# Editing a minibinder against an ACT domain

The binder in this study covered an exposed β-strand, a neighbouring helix and the loop leading into that helix on an ACT domain-containing protein from Gammaproteobacteria. All structures and effects described here came from a structural model, so they are plausible predictions that remain untested.

Target sequence: MSRAFAIELEQAEGALLRLLGTIERRGFALAGLQADPTGSGGLSVRLSVDGERDPNVLCRQLERLVDVREVRLLPEPPEETPDTFQATWLQG

Starting minibinder, 81 residues: MREEAYRIFYRLESEFPRVRFVFVEPEGDYVAVELYDRDGGEDSFAFVIYNVKSGSLNLEVYRRDGHAEAARVADFLLRLA

Computed backbone of the complex, before any changes:
């Protein structure tokens, strides 16, 4: 199951590595990442992970990292869809 | 800014000798590279796009066992800005 997070991260050496190391230790695998520098010495990060464990637990663990200013678990797309739309959304 | 894209590409090769980088369309302000294991097969384990002007980065990871090295590459690029 893929889930996405929006993270405000410090733009410091190793910050991304520490973030991703935590994700791996909690049983998730990084699938994708987009990072944009901000004007405040930070990074605006959106990342997606694959895993079967509770992403809310991961979210709380990410909040505790010294490099993380803010983290939000993004809404999951609706799982209960009409007959014809599921696959299109997941590929999109 | 082709020259800057190639400069960054060669920096990547120097910094990550266990990764084989394949440049993909060095047009405009982007460094776009497929990442392969040095001794690996025909399939890349990740794809990275780095905008040399904005410092923005996009990363896709295709193989779970390549995630750590892909993260190191992304971290290196994000510090160039």
């Amino acid at each position: 199951m893929s889930r996405a997070f929006a993270i405000e991260l410090e733009q410091a050496e190793g910050a991304l590595l520490r973030l991703l190391g935590t994700i791996e230790r909690r049983g998730f695998a990084l699938a994708g990442l987009q990072a944009d520098p901000t004007g405040s010495g930070g990074l605006s990060v959106r990342l997606s992970v694959d895993g079967e464990r509770d992403p809310n637990v991961l979210c709380r663990q990410l909040e505790r990292l010294v490099d993380v200013r803010e983290v939000r678990l993004l809404p999951e797309p609706p799982e209960e869809t009409p007959d014809t739309f599921q696959a299109t959304w997941l590929q999109g | 800014m082709r020259e800057e894209a190639y400069r960054i590409f060669y920096r990547l090769e120097s910094e990550f000798p266990r990764v084989r980088f394949v440049f993909v369309e060095p047009e405009g302000d982007y460094v776009a590279v497929e990442l392969y294991d040095r001794d690996g097969g025909e399939d890349s384990f990740a794809f990275v796009i780095y905008n040399v002007k904005s410092g923005s980065l996009n990363l896709e990871v295709y193989r779970r066992d390549g995630h750590a090295e892909a993260a190191r590459v992304a971290d290196f690029l994000l510090r160039l800005a």

The binder's fourth strand paired with the target's strand through backbone hydrogen bonds, while its second helix lay against the target's helix. Each round applied edits to the best binder so far, called the template.

## Round 1: positions 58 and 64

The first variant had tyrosine in place of Asn58, which grazed target Leu33 and Gln34, and lysine in place of Arg64, which rested on target Ala29. Predicted binding was about the same, so the template stayed. Tyr58 reached target Phe85, Gln86 and Trp89, and Lys64 kept the old contact, but the added packing brought no evident benefit.

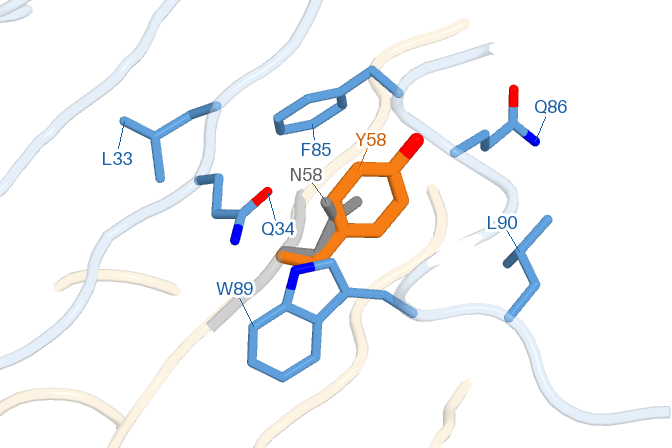
Tyrosine (orange) in place of Asn58 (gray), with target residues including Phe85, Gln86 and Trp89 in blue. Throughout, dashed lines are the polar contacts of just the one model drawn; a bond that most other predictions lack is treated as absent in the text.

## Round 2: positions 61 and 67

Glutamine went in place of Val61, a strand residue touching target Leu30 and Ala31, and alanine in place of His67, a helix residue against target Glu24. The pair was expected to help and became the template. Gln61 kept valine's contacts, while Ala67 had no stable partner. The contacts did not explain the gain.

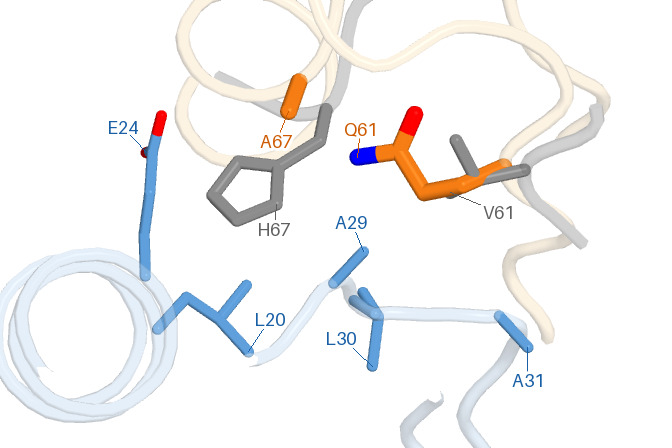
Glutamine in place of Val61 and alanine in place of His67, near target Glu24 and Leu30.

## Round 3: positions 55 and 72

Next came proline in place of Gly55, which brushed target Ala35 and Pro37, and glutamate in place of Arg72, which lay on target Leu17. The variant was predicted to bind far worse and was dropped. It could not be placed reliably on the target. Proline may have distorted the pairing strand, though the charge reversal could also have contributed.

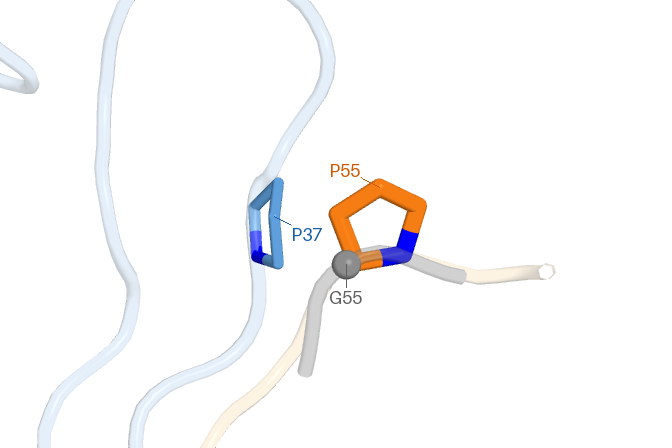
Proline in place of Gly55, overlaid on the template's pose near target Pro37.

## Round 4: positions 59, 61 and 79

This round put methionine in place of Leu59, arginine in place of Gln61 and methionine in place of Arg79. The old residues leaned on target Leu33, Leu30 and Glu13, respectively. Little change in binding was expected, and the template stood. Those contacts survived, Arg61 added a salt bridge to target Glu24, and Met79 reached target Ala12. Methionine probably filled leucine's space adequately.

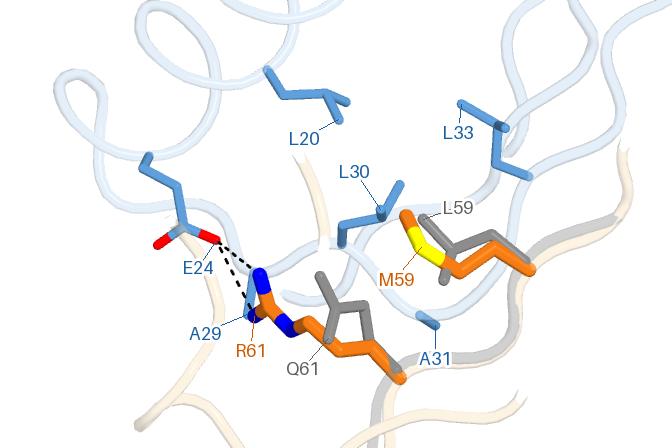
Methionine in place of Leu59 and arginine in place of Gln61, near target Glu24, Leu30 and Leu33.

## Round 5: positions 59 and 72

Alanine was tried in place of Leu59, the strand partner of target Leu33, with lysine in place of Arg72, beside target Leu17. These edits were expected to hurt badly and were discarded. Both positions kept their partners, and the backbone bond at 59 held. Since lysine resembles arginine, the likelier cause was the loss of leucine's hydrophobic bulk.

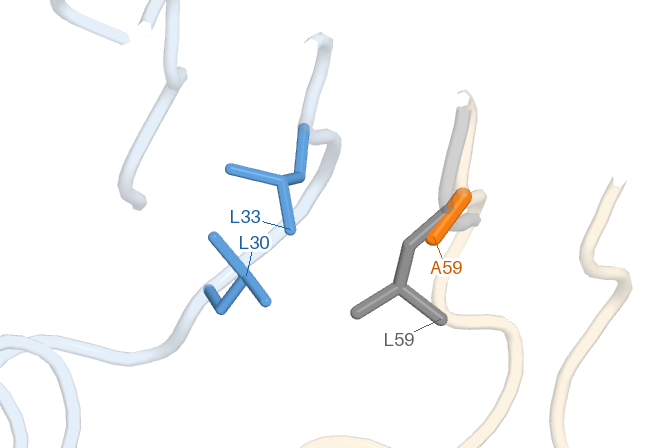
Alanine in place of Leu59, beside target Leu30 and Leu33.

## Round 6: positions 30, 56 and 57

The edits were serine in place of Tyr30, which had no lasting target contact, and tyrosine in place of both Ser56 and Leu57, which hydrogen-bonded to target Asp36 and Ala35, respectively. Predicted binding was far worse, so the template remained. No dependable arrangement emerged. Two large rings may have crowded the strand, or losing Tyr30 may have unsettled the binder's fold.

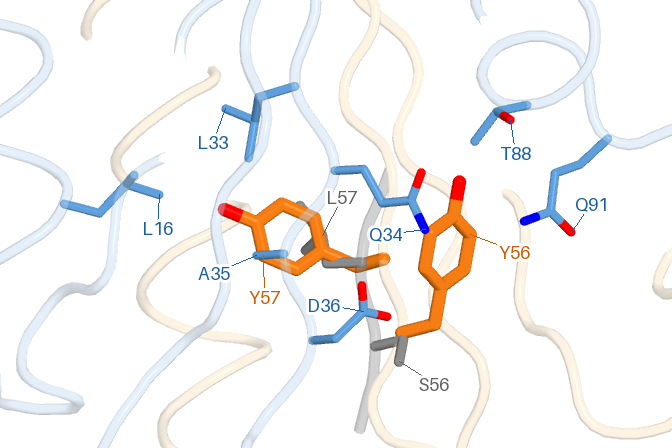
Tyrosines in place of Ser56 and Leu57, overlaid on the template's pose near target Ala35 and Asp36.

## Round 7: positions 57, 58 and 60

The strand received glutamine in place of Leu57, leucine in place of Asn58 and arginine in place of Glu60. Leu57 had paired with target Ala35, Asn58 had touched target Gln34, and Glu60 had skimmed target Ala31 and Gly32. The set was expected to hurt greatly and was rejected. The binder's placement became uncertain, perhaps because polar glutamine weakened the packing that supported the strand.

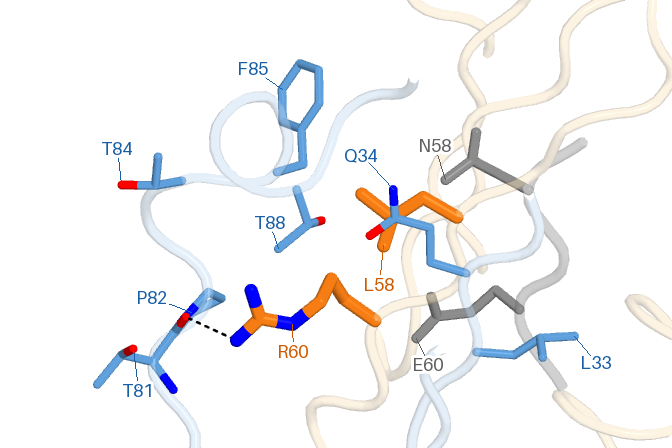
Leucine in place of Asn58 and arginine in place of Glu60, with target Leu33, Gln34 and Phe85.

## Round 8: positions 54, 57 and 64

This variant carried alanine in place of Ser54, lysine in place of Leu57 and asparagine in place of Arg64, formerly next to target Pro37, Ala35 and Ala29, respectively. It was predicted to bind far worse and was set aside. No convincing complex formed in the model. Every variant replacing Leu57 had fared this way, suggesting that leucine mattered, although it was never edited alone.

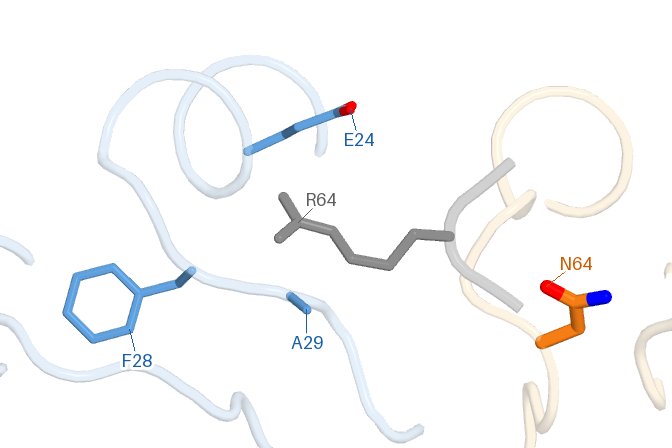
Asparagine in place of Arg64, overlaid on the template's pose near target Phe28 and Ala29.

## Round 9: positions 61 and 68

Valine returned in place of Gln61, against target Leu30, and arginine went in place of Ala68, which lacked a regular partner. This design was predicted to bind better and became the template. Val61 packed against target Leu30 and Ala31, and Arg68 formed a salt bridge with target Glu24. Valine's preference for strands and arginine's long reach could each have contributed.

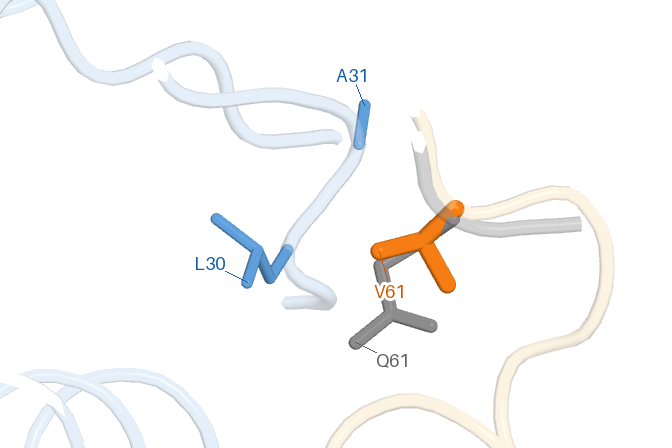
Valine in place of Gln61, beside target Leu30 and Ala31.

## Round 10: positions 54 and 72

Methionine went in place of Ser54, a loop residue grazing target Pro37, and glycine in place of Arg72, on target Leu17. The expected effect was negligible, and neither was kept. Met54 stayed peripheral, Gly72 hardly reached its partner, and binder Ser56 lost its hydrogen bond to target Asp36. Apparently neither that bond nor a long side chain at 72 was essential.

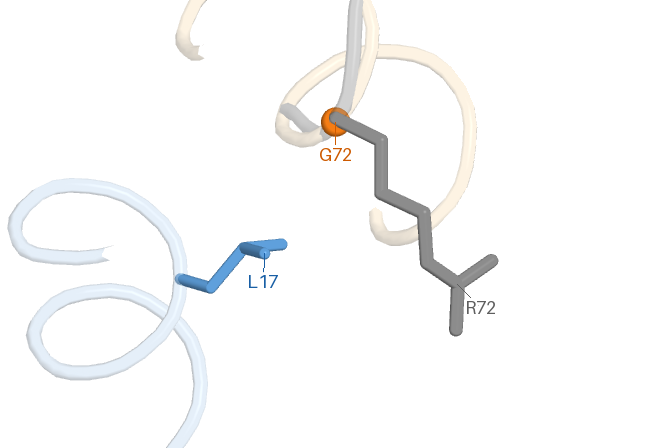
Glycine in place of Arg72, beside target Leu17.

## Round 11: positions 68 and 79

The helix took lysine in place of Arg68, which bridged to target Glu24, and histidine in place of Arg79, which touched target Glu13. Predicted binding held level, leaving the template unchanged. The salt bridge vanished, while His79 hydrogen-bonded to the target's backbone from Gln11 to Glu13. Either the changes offset each other or neither mattered much.

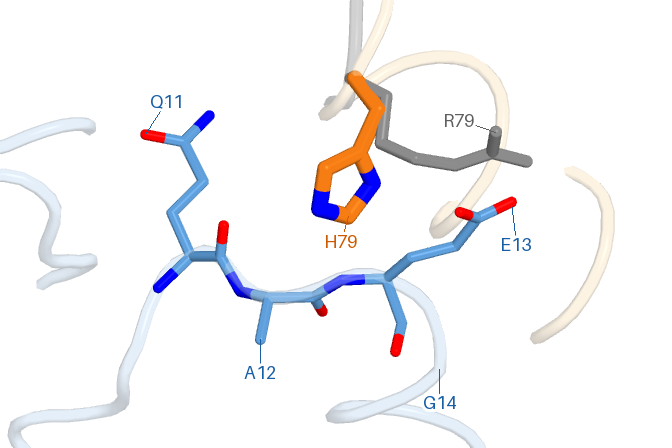
Histidine in place of Arg79, along target residues Gln11 to Gly14.

## Round 12: positions 71, 72 and 75

Here the edits were valine in place of Ala71, lysine in place of Arg72 and phenylalanine in place of Asp75. Ala71 had brushed target Leu17 and Leu20, Arg72 had rested on target Leu17, and Asp75 had bonded to the backbone of target Gly14. They were expected neither to help nor to hurt, and were not adopted. Val71 met target Leu16, Leu17 and Leu20, while Phe75 traded the hydrogen bond for contact with target Ala12 and Glu13. Binder Leu78 also lost contacts, so gains and losses may have cancelled.

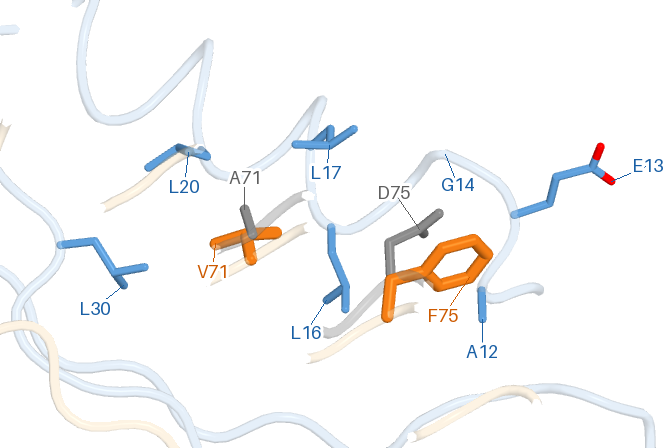
Phenylalanine in place of Asp75 and valine in place of Ala71, near target Glu13, Leu17 and Leu20.

## Round 13: positions 33, 71 and 75

Isoleucine went in place of the binder's Val33, which had no stable target contact. With it came valine in place of Ala71, just within reach of the target's helix, and glutamate in place of Asp75, bonded to target Gly14. The combination was predicted to bind better and became the template.

Val71 again met the three target leucines, and Glu75 hydrogen-bonded to the target's backbone from Gly14 to Leu17. The first turn of a helix exposes backbone NH groups, and the longer acidic side chain probably capped them more fully. No single edit could be credited, however.

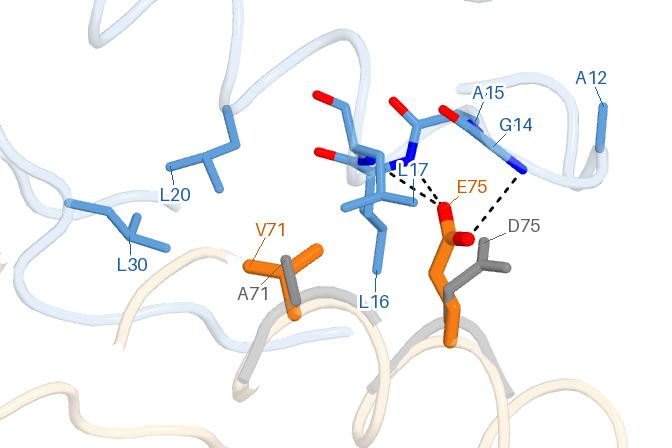
Glutamate in place of Asp75 and valine in place of Ala71, near target Gly14 to Leu17 and Leu20.

## Round 14: positions 60 and 81

Arginine was tried in place of Glu60, which skimmed target Ala31, Gly32 and Leu90, with asparagine in place of the unengaged Ala81. Binding was predicted to be similar, so the template stayed. Arg60 reached target Phe85 and Asn81 found no partner, suggesting that both positions were marginal.

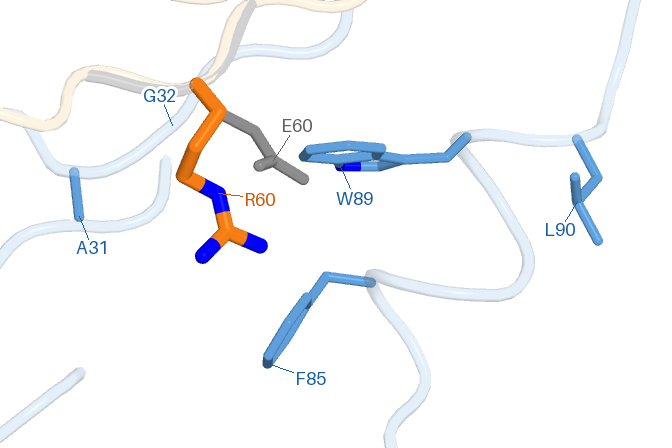
Arginine in place of Glu60, with target Ala31, Gly32 and Phe85.

## Round 15: positions 42 and 60

Arginine again went in place of Glu60, at the fringe of the target's strand, now with proline in place of Glu42, a loop residue without a target partner. No real change in binding was expected, and neither edit carried forward. Pro42 stayed unengaged and Arg60 only grazed target Ala31 and Gly32, so its earlier contact was probably incidental.

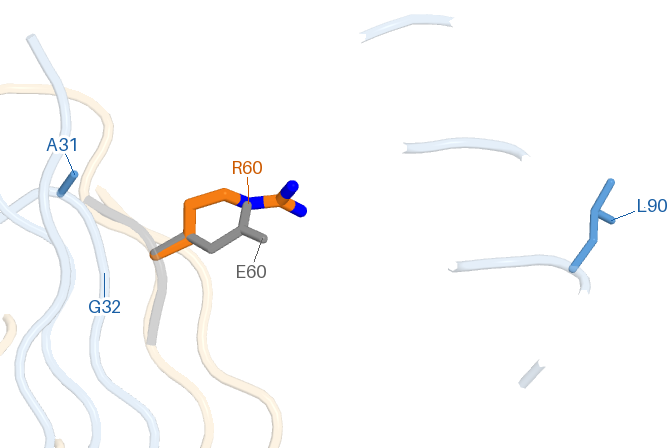
Arginine in place of Glu60, with target Ala31, Gly32 and Leu90.

## Round 16: positions 60 and 78

This round paired lysine in place of the lightly engaged Glu60 with isoleucine in place of Leu78, which sat against target Ala35 and Leu43. The variant was predicted to bind about as well and was not retained. Lys60 made only glancing contacts, and Ile78 kept target Leu43. A similar hydrophobic side chain seemed sufficient.

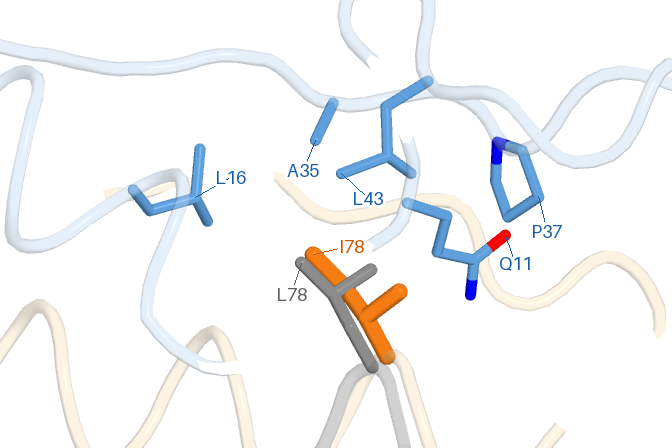
Isoleucine in place of Leu78, near target Ala35 and Leu43.

## Round 17: positions 60 and 68

Aspartate went in place of Glu60, still skimming the target's strand, and asparagine in place of Arg68, which in this template lay on target Leu20. The edits were expected to be neutral, and the template stood. Both shorter side chains scarcely reached the target, implying that neither position carried much of the interface.

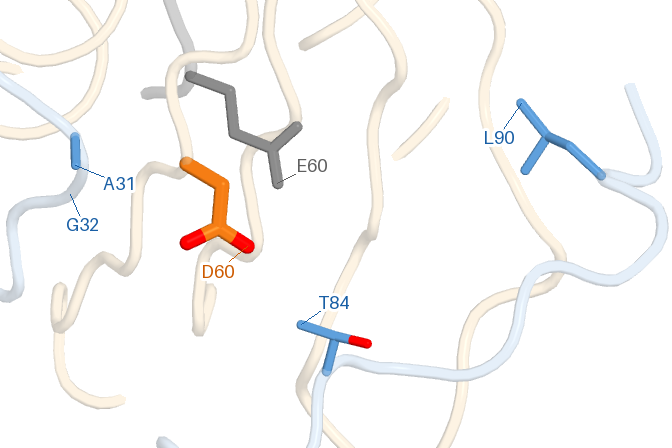
Aspartate in place of Glu60, near target Ala31 and Gly32.

## Round 18: positions 54 and 64

Threonine was put in place of Ser54, which brushed target Pro37, and proline in place of Arg64, against target Ala29. Predicted binding hardly moved, so neither was adopted. Both contacts persisted. Proline was probably tolerated because position 64 lay near the start of the binder's helix, where its ring disrupts little.

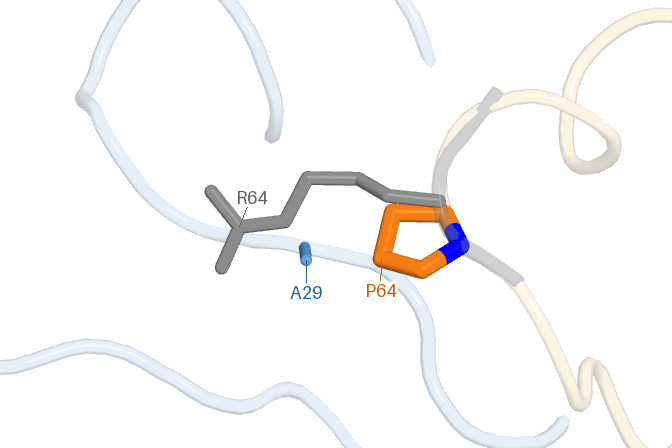
Proline in place of Arg64, beside target Ala29.

## Round 19: positions 71 and 75

Leucine went in place of Val71, among the target's helix leucines, and isoleucine in place of Glu75, which capped that helix. The pair was expected to make little difference, and the template remained. Leu71 kept the same partners. Ile75 lost the hydrogen bonds but lay against target Glu13, Leu16 and Leu17, while binder Arg79 gained a salt bridge to target Glu13. These contacts may have compensated for the cap.

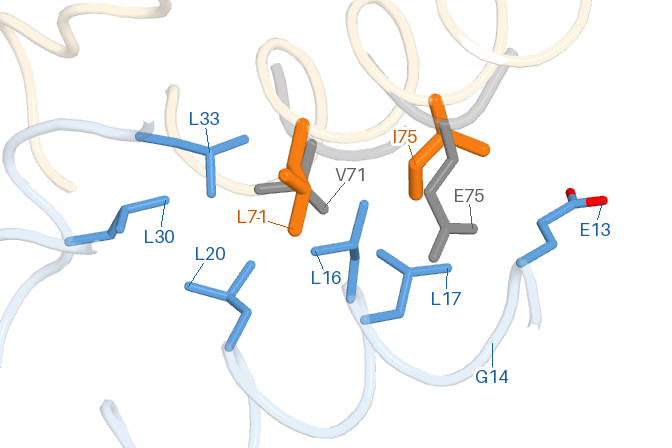
Isoleucine in place of Glu75 and leucine in place of Val71, near target Leu16, Leu17 and Leu20.

## The best design

The best design came from round 13 and was predicted to bind far better than the start, with a confidently modelled interface. Its new residues were Ile33, Ala67, Arg68, Val71 and Glu75.

Final sequence: MREEAYRIFYRLESEFPRVRFVFVEPEGDYVAIELYDRDGGEDSFAFVIYNVKSGSLNLEVYRRDGAREAVRVAEFLLRLA

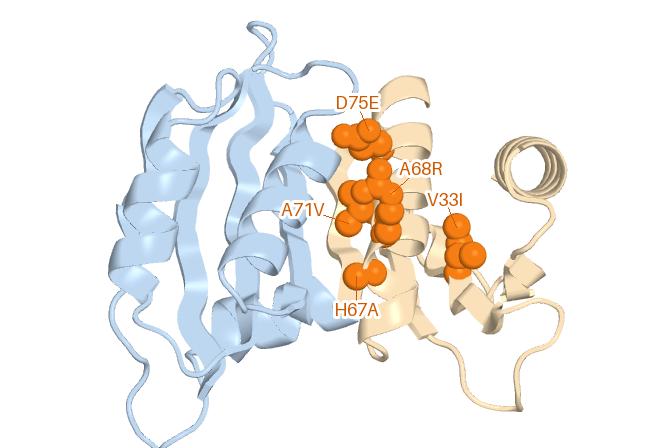
The final complex, with the target pale blue, the binder pale orange and side chains that differ from the start as orange spheres.

## What this target wants from a binder

The predictions favored a strand whose positions 57, 59 and 61 paired with the backbone of target Ala35, Leu33 and Ala31. That meant leucine at 57, a bulky hydrophobic residue such as leucine or methionine at 59, and valine at 61, although longer polar residues also fitted there.

Along the binder's helix, they favored a small alanine at 67, valine or leucine at 71 against target Leu16, Leu17 and Leu20, and leucine or isoleucine at 78 against target Leu43. Position 75 suited a glutamate capping the target's helix, though isoleucine did about as well alongside Leu71. Arginine at 68 arrived with a predicted gain but was replaceable, and positions 54, 60, 64 and 79 also accepted varied side chains.

The predictions argued mainly against disturbing the pairing strand. Every large loss included proline at 55, replacement of Leu57 or alanine at 59, always alongside other edits. Extra contacts with target Phe85 and Trp89 offered no predicted advantage.